Mutations in a nanobody against a viral minor tail protein

The starting design was a 118-residue nanobody that could not be placed with confidence on its target, a viral minor tail protein, possibly a single domain of it. All structures and binding effects were predicted by computer, and none was measured.

Target: MSVSINIGHTPNYATVYVGSLRLEFSYQTVIAFYGPDDSAVSVNAWGPTTGKHLNRVDGGDKANRVERDEFTRRLDAQLSKIGLS

Starting nanobody: EVQLVESGGGLVQPGGSLRLSCAASDYPFITLAMGWYRQAPGKGREFVAAIYLGGGTSYADSVKGRFTISRDNSKNTVYLQMNSLRAEDTAVYYCAALLITGRVELYWGQGTQVTVSS

A model of the two together, with the target as the first chain:
């Protein structure tokens, strides 16, 4: 299982790869995931800085963003598929 | 709240060695990965080395063969043994941890300075 963390131009935004799962972090929180058979971008439940990070992730496509409870369930399913939950 | 505390930085001559430590707080959690990143003045933070739950490791090409990451399974502590240090290794070294605390979270330490100079 390989893991990598890449930090962009801002220190509060990170892309993390855990095996076949890619995670986008705003500060300490996952705001998007791209897994083996599912992917999602979260609605903004925080502030303007995370809003900018989310826009960077999906180009501002707010209509396809997922509510936090559903996002968390789907992320947990992807973590389980790679042996981490 | 999880805290990561780095130690072991300092001033060393080229060709020298240092060992960095990063201890995670005693909060019960599952550690997916722990690793080291570094940031030289005026540059972005770059990957150095990581160790993950299954014991596998990864290294940046620039440090392979010179740096060794290891973990003490009993202490939530990761180490970076840095040998054959070069001036270009000068940077602030940050510990990072990808943890499950009920959800997946990313934590960073405050950094420890490593300076390689004659």
């Amino acid at each position: 299982m390989s893991v990598s963390i890449n930090i962009g131009h801002t220190p509060n935004y990170a892309t993390v790869y855990v095996g076949s799962l890619r995670l986008e972090f705003s500060y300490q929180t996952v705001i998007a995931f791209y897994g083996p058979d599912d992917s999602a971008v979260s609605v903004n439940a925080w502030g303007p800085t995370t809003g900018k990070h989310l826009n960077r992730v999906d180009g501002g496509d707010k209509a396809n963003r997922v509510e936090r409870d559903e996002f968390t369930r789907r992320l947990d399913a992807q973590l389980s598929k790679i042996g981490l939950s | 709240e999880v805290q990561l505390v780095e130690s072991g930085g300092g001033l060393v001559q080229p060709g020298g060695s240092l060992r960095l430590s990063c201890a995670a707080s005693d909060y019960p959690f599952i550690t997916l990965a722990m690793g080291w990143y570094r940031q030289a003045p005026g540059k972005g933070r770059e990957f150095v080395a990581a160790i993950y739950l299954g014991g596998g490791t990864s290294y940046a090409d620039s440090v392979k063969g010179r740096f060794t990451i290891s973990r003490d399974n009993s202490k939530n502590t990761v180490y970076l043994q840095m040998n054959s240090l070069r001036a270009e290794d000068t940077a602030v070294y940050y510990c990072a941890a990808l943890l499950i605390t009920g959800r997946v979270e990313l934590y960073w330490g405050q950094g420890t300075q490593v300076t390689v100079s004659s």

Numbering runs sequentially along each chain, without an antibody scheme. Each candidate mutated the working design, the best nanobody up to that point, and was compared with it.

The first candidate changed leucine 98 to methionine in CDR3 and ranked worse. Neither version had a reliable pose, so contacts could not explain the difference.

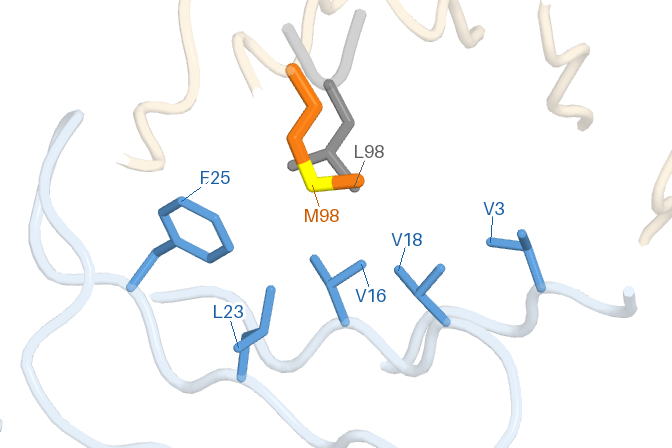
Leucine 98 to methionine near target Val16 and Phe25, with the old side chain gray, the new one orange and target residues blue. The close-ups each come from a single predicted structure, whose polar contacts are dashed; the text goes by what most predictions agree on, which may be fewer bonds.

With isoleucine 100 to leucine, leucine 106 to serine and tyrosine 107 to lysine, all in CDR3, predicted affinity fell. The loop became more polar, but its placement stayed uncertain and no single mutation could be blamed.

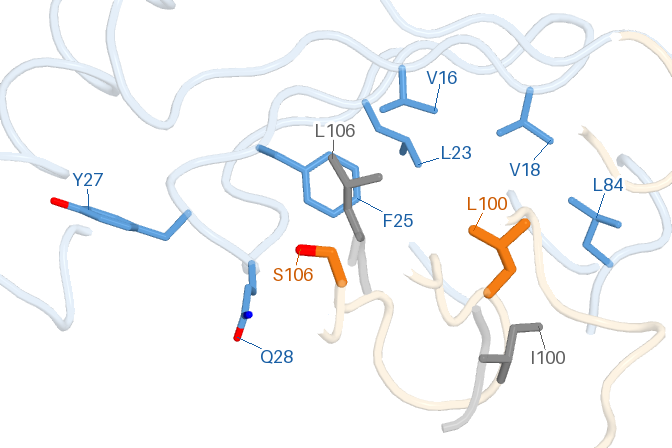
Leucine 106 to serine and isoleucine 100 to leucine, with target Phe25, Gln28 and Leu84.

Changing tyrosine 52 to valine in CDR2 raised predicted affinity, and this became the working design. A credible pose emerged, with the valine against Val3 in a target strand. A compact hydrophobic side chain may have fitted where the long phenol could not. In this pose, CDR3 lay against the target's Phe25.

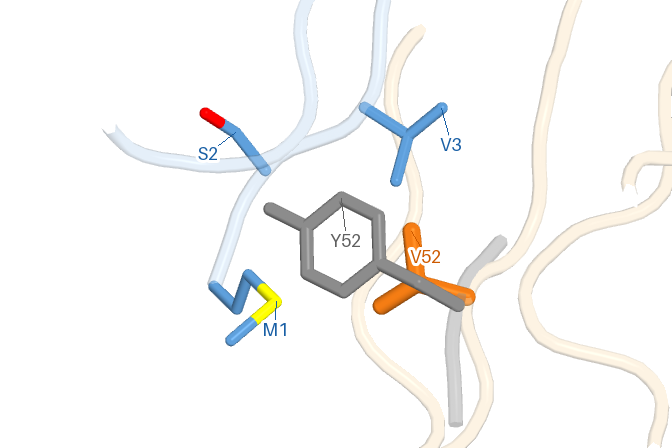
Tyrosine 52 to valine beside target Met1, Ser2 and Val3.

Alanine 96 to phenylalanine, leucine 98 to arginine and valine 104 to alanine together ranked far worse, and the pose became unreliable. In CDR3, Ala96 had grazed target Ile5, Leu98 had rested on target Phe25, and Val104 had met target Phe25, Val30 and Leu79. Added bulk, a charge among hydrophobic groups or lost packing could each have been responsible.

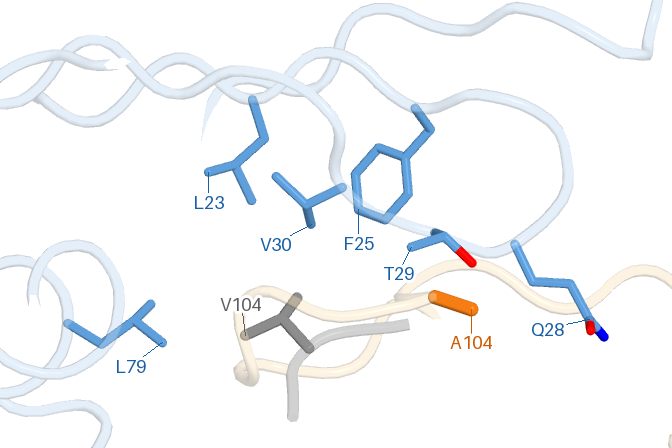
Valine 104 to alanine near target Phe25, Val30 and Leu79, with the variant laid onto the earlier pose.

Predicted affinity was higher with alanine 96 to serine, valine 104 to isoleucine and leucine 106 to isoleucine, and all three were carried forward. Ser96 had no consistent partner. Ile104 kept target Leu79 and reached Leu23 in place of Phe25 and Val30. Like the leucine before it, Ile106 lay on target Phe25 and formed a backbone-to-backbone hydrogen bond with target Gln28. Elsewhere, binder Ile100 gained target Leu84, while framework Tyr37 left target Ile5. The gain may have reflected better hydrophobic fit overall.

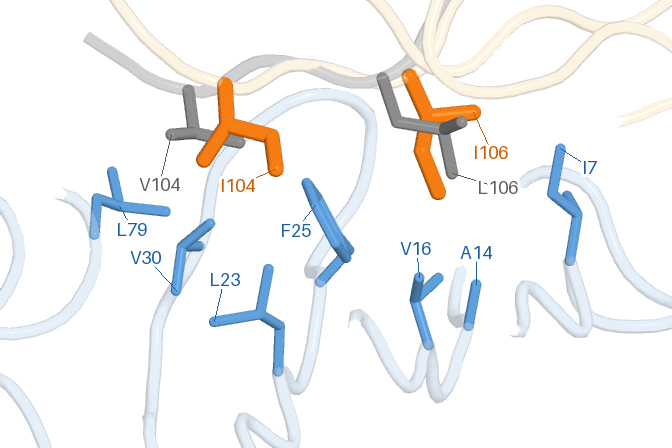
Valine 104 to isoleucine and leucine 106 to isoleucine, with target Leu23, Phe25 and Leu79.

Mutating leucine 32 to tyrosine in CDR1 lowered predicted affinity. The leucine had leaned on target Leu84, and the tyrosine reached Val3 and Val18 as well. Binder Ile104 also traded target Leu23 for Phe25 and Leu75. The wider contact did not explain the loss, though a polar-tipped ring may have suited this aliphatic patch poorly.

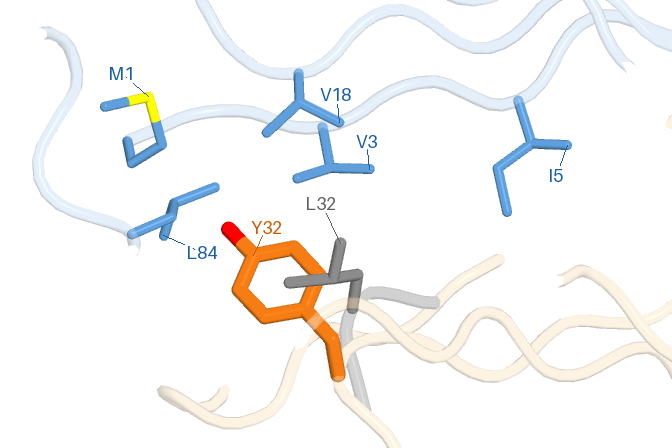
Leucine 32 to tyrosine among target Val3, Val18 and Leu84.

The next candidate combined leucine 32 to phenylalanine, alanine 33 to isoleucine and leucine 53 to methionine, and ranked far worse. Phe32 lost the leucine's hold on target Leu84, which Met53 in CDR2 only brushed. Ile33 pressed on target Val3, whereas the alanine had skimmed Ile5. The pose shifted, bringing binder Tyr37 onto target Ile5 and binder Ala50 onto target Val3, and moving binder Ile104 from target Leu23 to Phe25. Extra bulk in CDR1 may have displaced the nanobody.

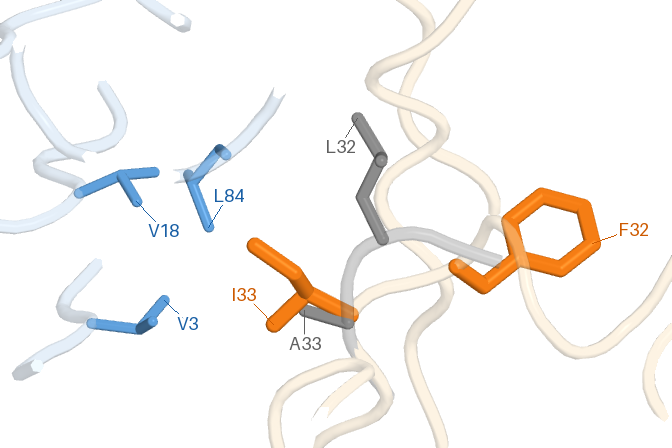
Alanine 33 to isoleucine and leucine 32 to phenylalanine near target Val3, Val18 and Leu84, with the old binder laid onto the new pose.

Serine 96 to alanine, isoleucine 104 to valine and isoleucine 106 to alanine sent predicted affinity sharply down and left no dependable pose. The first two restored residues that had supported a pose earlier. Suspicion therefore fell on position 106, where alanine offered little to cover target Phe25.

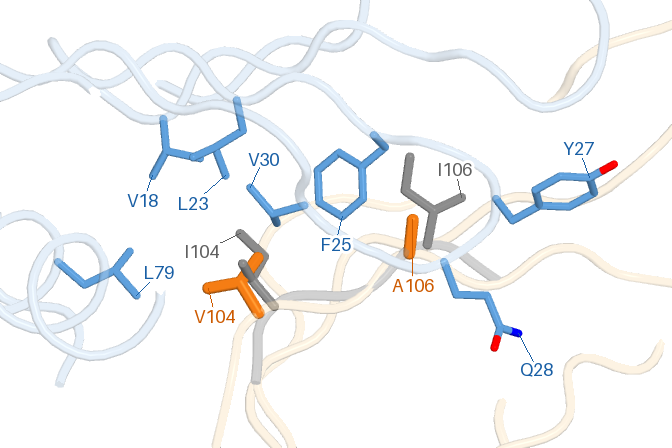
Isoleucine 104 to valine and isoleucine 106 to alanine, with target Leu23, Phe25 and Leu79.

On its own, leucine 98 to phenylalanine ranked far worse. The leucine had sat against target Val16 and Phe25, but with the ring the complex could no longer be placed reliably. The space probably could not accept a broad, rigid side chain.

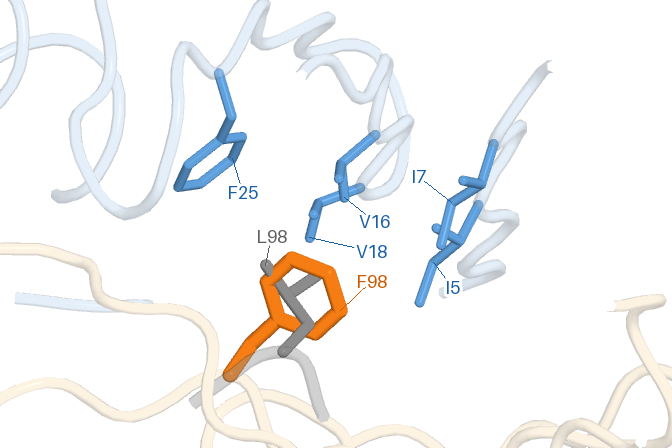
Leucine 98 to phenylalanine near target Ile5, Val16 and Phe25.

Serine 96 to methionine gave a much higher predicted affinity and entered the working design. The serine had made no lasting contact, while the methionine reached target Ile5. A long, flexible, nonpolar side chain plausibly filled a gap beside that strand. The gain came even though binder Arg103 now lay near target Arg68, a potentially repulsive pairing.

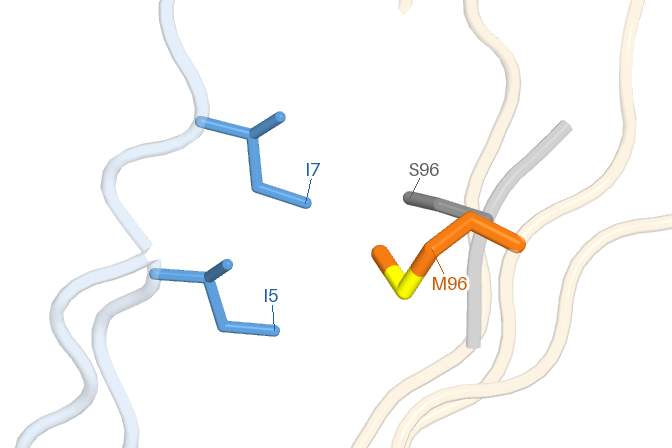
Serine 96 to methionine beside target Ile5 and Ile7.

Predicted affinity fell steeply with alanine 33 to valine, leucine 98 to isoleucine and isoleucine 106 to phenylalanine. Position 33 lost a light touch on target Ile5 but still grazed Val3. Position 98 exchanged target Ile5 for Val16 and kept Phe25. Phe106 retained the backbone bond and target Phe25, adding contact with Ala14 and Gln28, and binder Ile104 gained target Phe25. These contacts did not account for the fall, although crowding was possible.

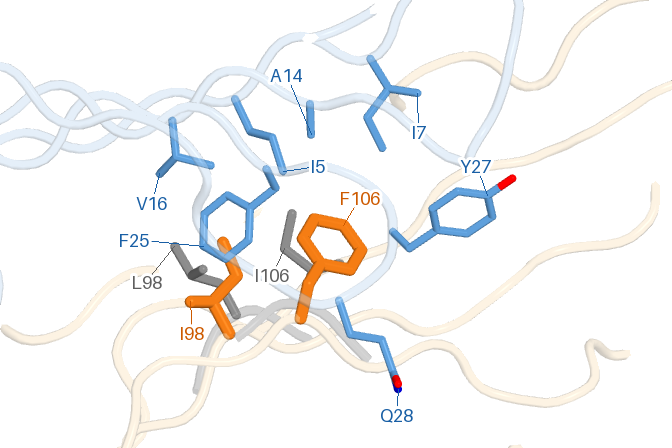
Isoleucine 106 to phenylalanine and leucine 98 to isoleucine, with target Ala14, Val16, Phe25 and Gln28.

A candidate carrying valine 52 to threonine, leucine 53 to tyrosine and leucine 98 to phenylalanine ranked far worse and had no trustworthy pose. Threonine put a hydroxyl where valine had met target Val3, and tyrosine replaced a leucine that skimmed target Met1. Since Phe98 had already undone the pose alone, little could be concluded about the CDR2 mutations.

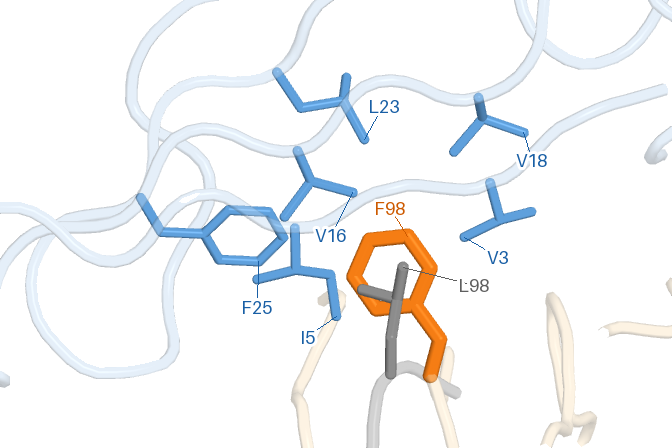
Leucine 98 to phenylalanine with target Ile5, Val16, Leu23 and Phe25.

Leucine 98 to isoleucine, isoleucine 104 to leucine and glutamate 105 to methionine ranked better, and the working design took all three. Ile98 kept target Ile5 and swapped Phe25 for Val16. Leu104 added target Phe25 and Val30 to Leu23 and Leu79, spanning the strands and a helix. Met105 lay against target Gln28 as the glutamate had, but without a charge. Binder Met96 lost its contact with target Ile5. Fuller packing at 104 was a plausible cause of the gain, but was not tested alone.

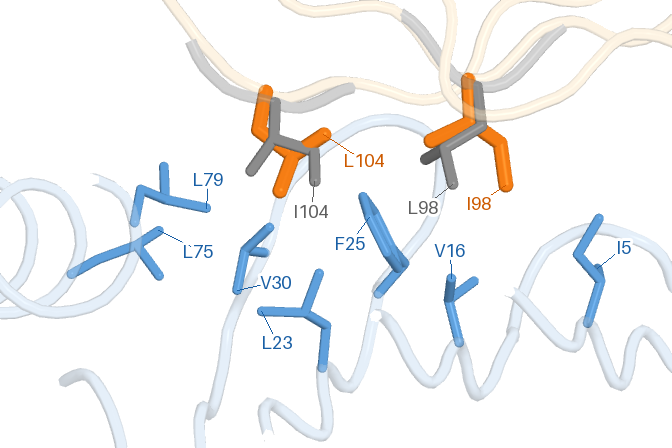
Isoleucine 104 to leucine and leucine 98 to isoleucine, with target Ile5, Val16, Leu23, Phe25, Val30 and Leu79.

With leucine 32 to threonine, predicted affinity was far lower and the pose became uncertain. The leucine had bridged target Val18 and Leu84. Threonine was probably too short and polar to do so, and together with the aromatic variants this suggested a narrow preference for leucine's size and shape.

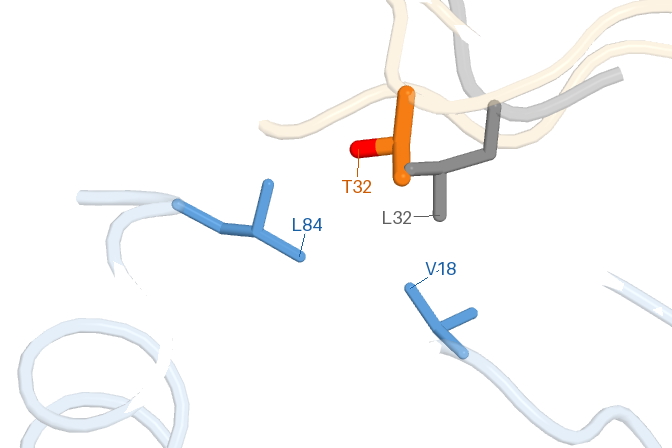
Leucine 32 to threonine beside target Val18 and Leu84.

Isoleucine 106 to alanine, this time alone, ranked far worse. The alanine still touched target Phe25 and kept the backbone hydrogen bonds to target Gln28, which it now also rested against. However, framework Arg45 lost its backbone-to-backbone bond with target His9. The larger side chain probably buried more of Phe25 and helped seat the neighboring framework.

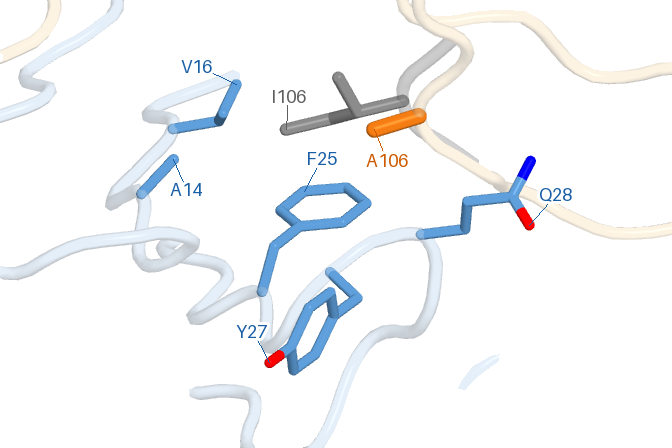
Isoleucine 106 to alanine near target Phe25, Tyr27 and Gln28.

Isoleucine 30 to leucine, leucine 53 to lysine and tyrosine 107 to valine produced a large drop in predicted affinity. Position 30 loosened on target Leu84, and Lys53 brushed only target Met1, where the leucine had also grazed Val3 and Leu84. Position 107 still skimmed target Gln28. Binder Leu32 lost target Val18, binder Leu104 lost target Leu79, and binder Ile106 gave up a hydrogen bond to target Gln28 while settling against it. Binder Tyr37 and Met96 gained a hydrogen bond and packing, respectively, with target Ile5, which apparently did not offset the loosening elsewhere.

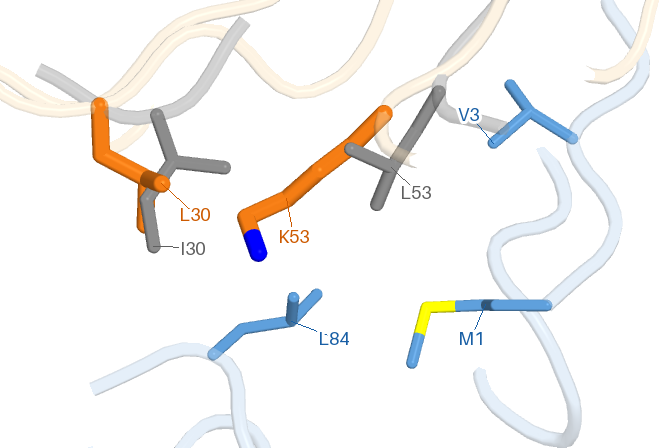
Leucine 53 to lysine and isoleucine 30 to leucine, with target Met1, Val3 and Leu84.

The best design overall carried Val52, Met96, Ile98, Leu104, Met105 and Ile106. It ranked far better than the start and had a confidently predicted interface.

Final nanobody: EVQLVESGGGLVQPGGSLRLSCAASDYPFITLAMGWYRQAPGKGREFVAAIVLGGGTSYADSVKGRFTISRDNSKNTVYLQMNSLRAEDTAVYYCMAILITGRLMIYWGQGTQVTVSS

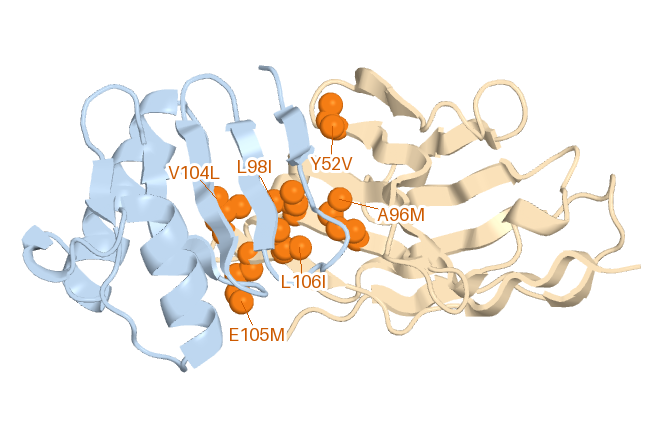
The final complex, with the target pale blue, the binder pale orange and side chains that differ from the start as orange spheres.

The predictions favored a binder that covered the target's hydrophobic strands with closely fitted aliphatic side chains. CDR3 carried the center, with Ile98 on target Ile5 and Val16, Leu104 among target Leu23, Phe25, Val30 and Leu79, and Ile106 on target Phe25. Methionine was favored over serine at 96, though its direct contact did not persist. Alongside, binder Val52 met target Val3, binder Leu32 bridged target Val18 and Leu84, and binder Ile30 and Ile100 also covered Leu84. Framework Tyr37 and Trp108 lay on target Ile7, while backbone hydrogen bonds tied binder Arg45 to target His9 and binder Ile106 to target Gln28.

The predictions disfavored tyrosine at binder position 52, aromatic rings at 32 and 98, threonine at 32 and alanine at 106. New charges in the hydrophobic face appeared only in losing combinations, and the closeness of binder Arg103 to target Arg68 remained an untested liability. Additional contacts alone did not ensure higher predicted affinity, and side-chain shape seemed to matter more.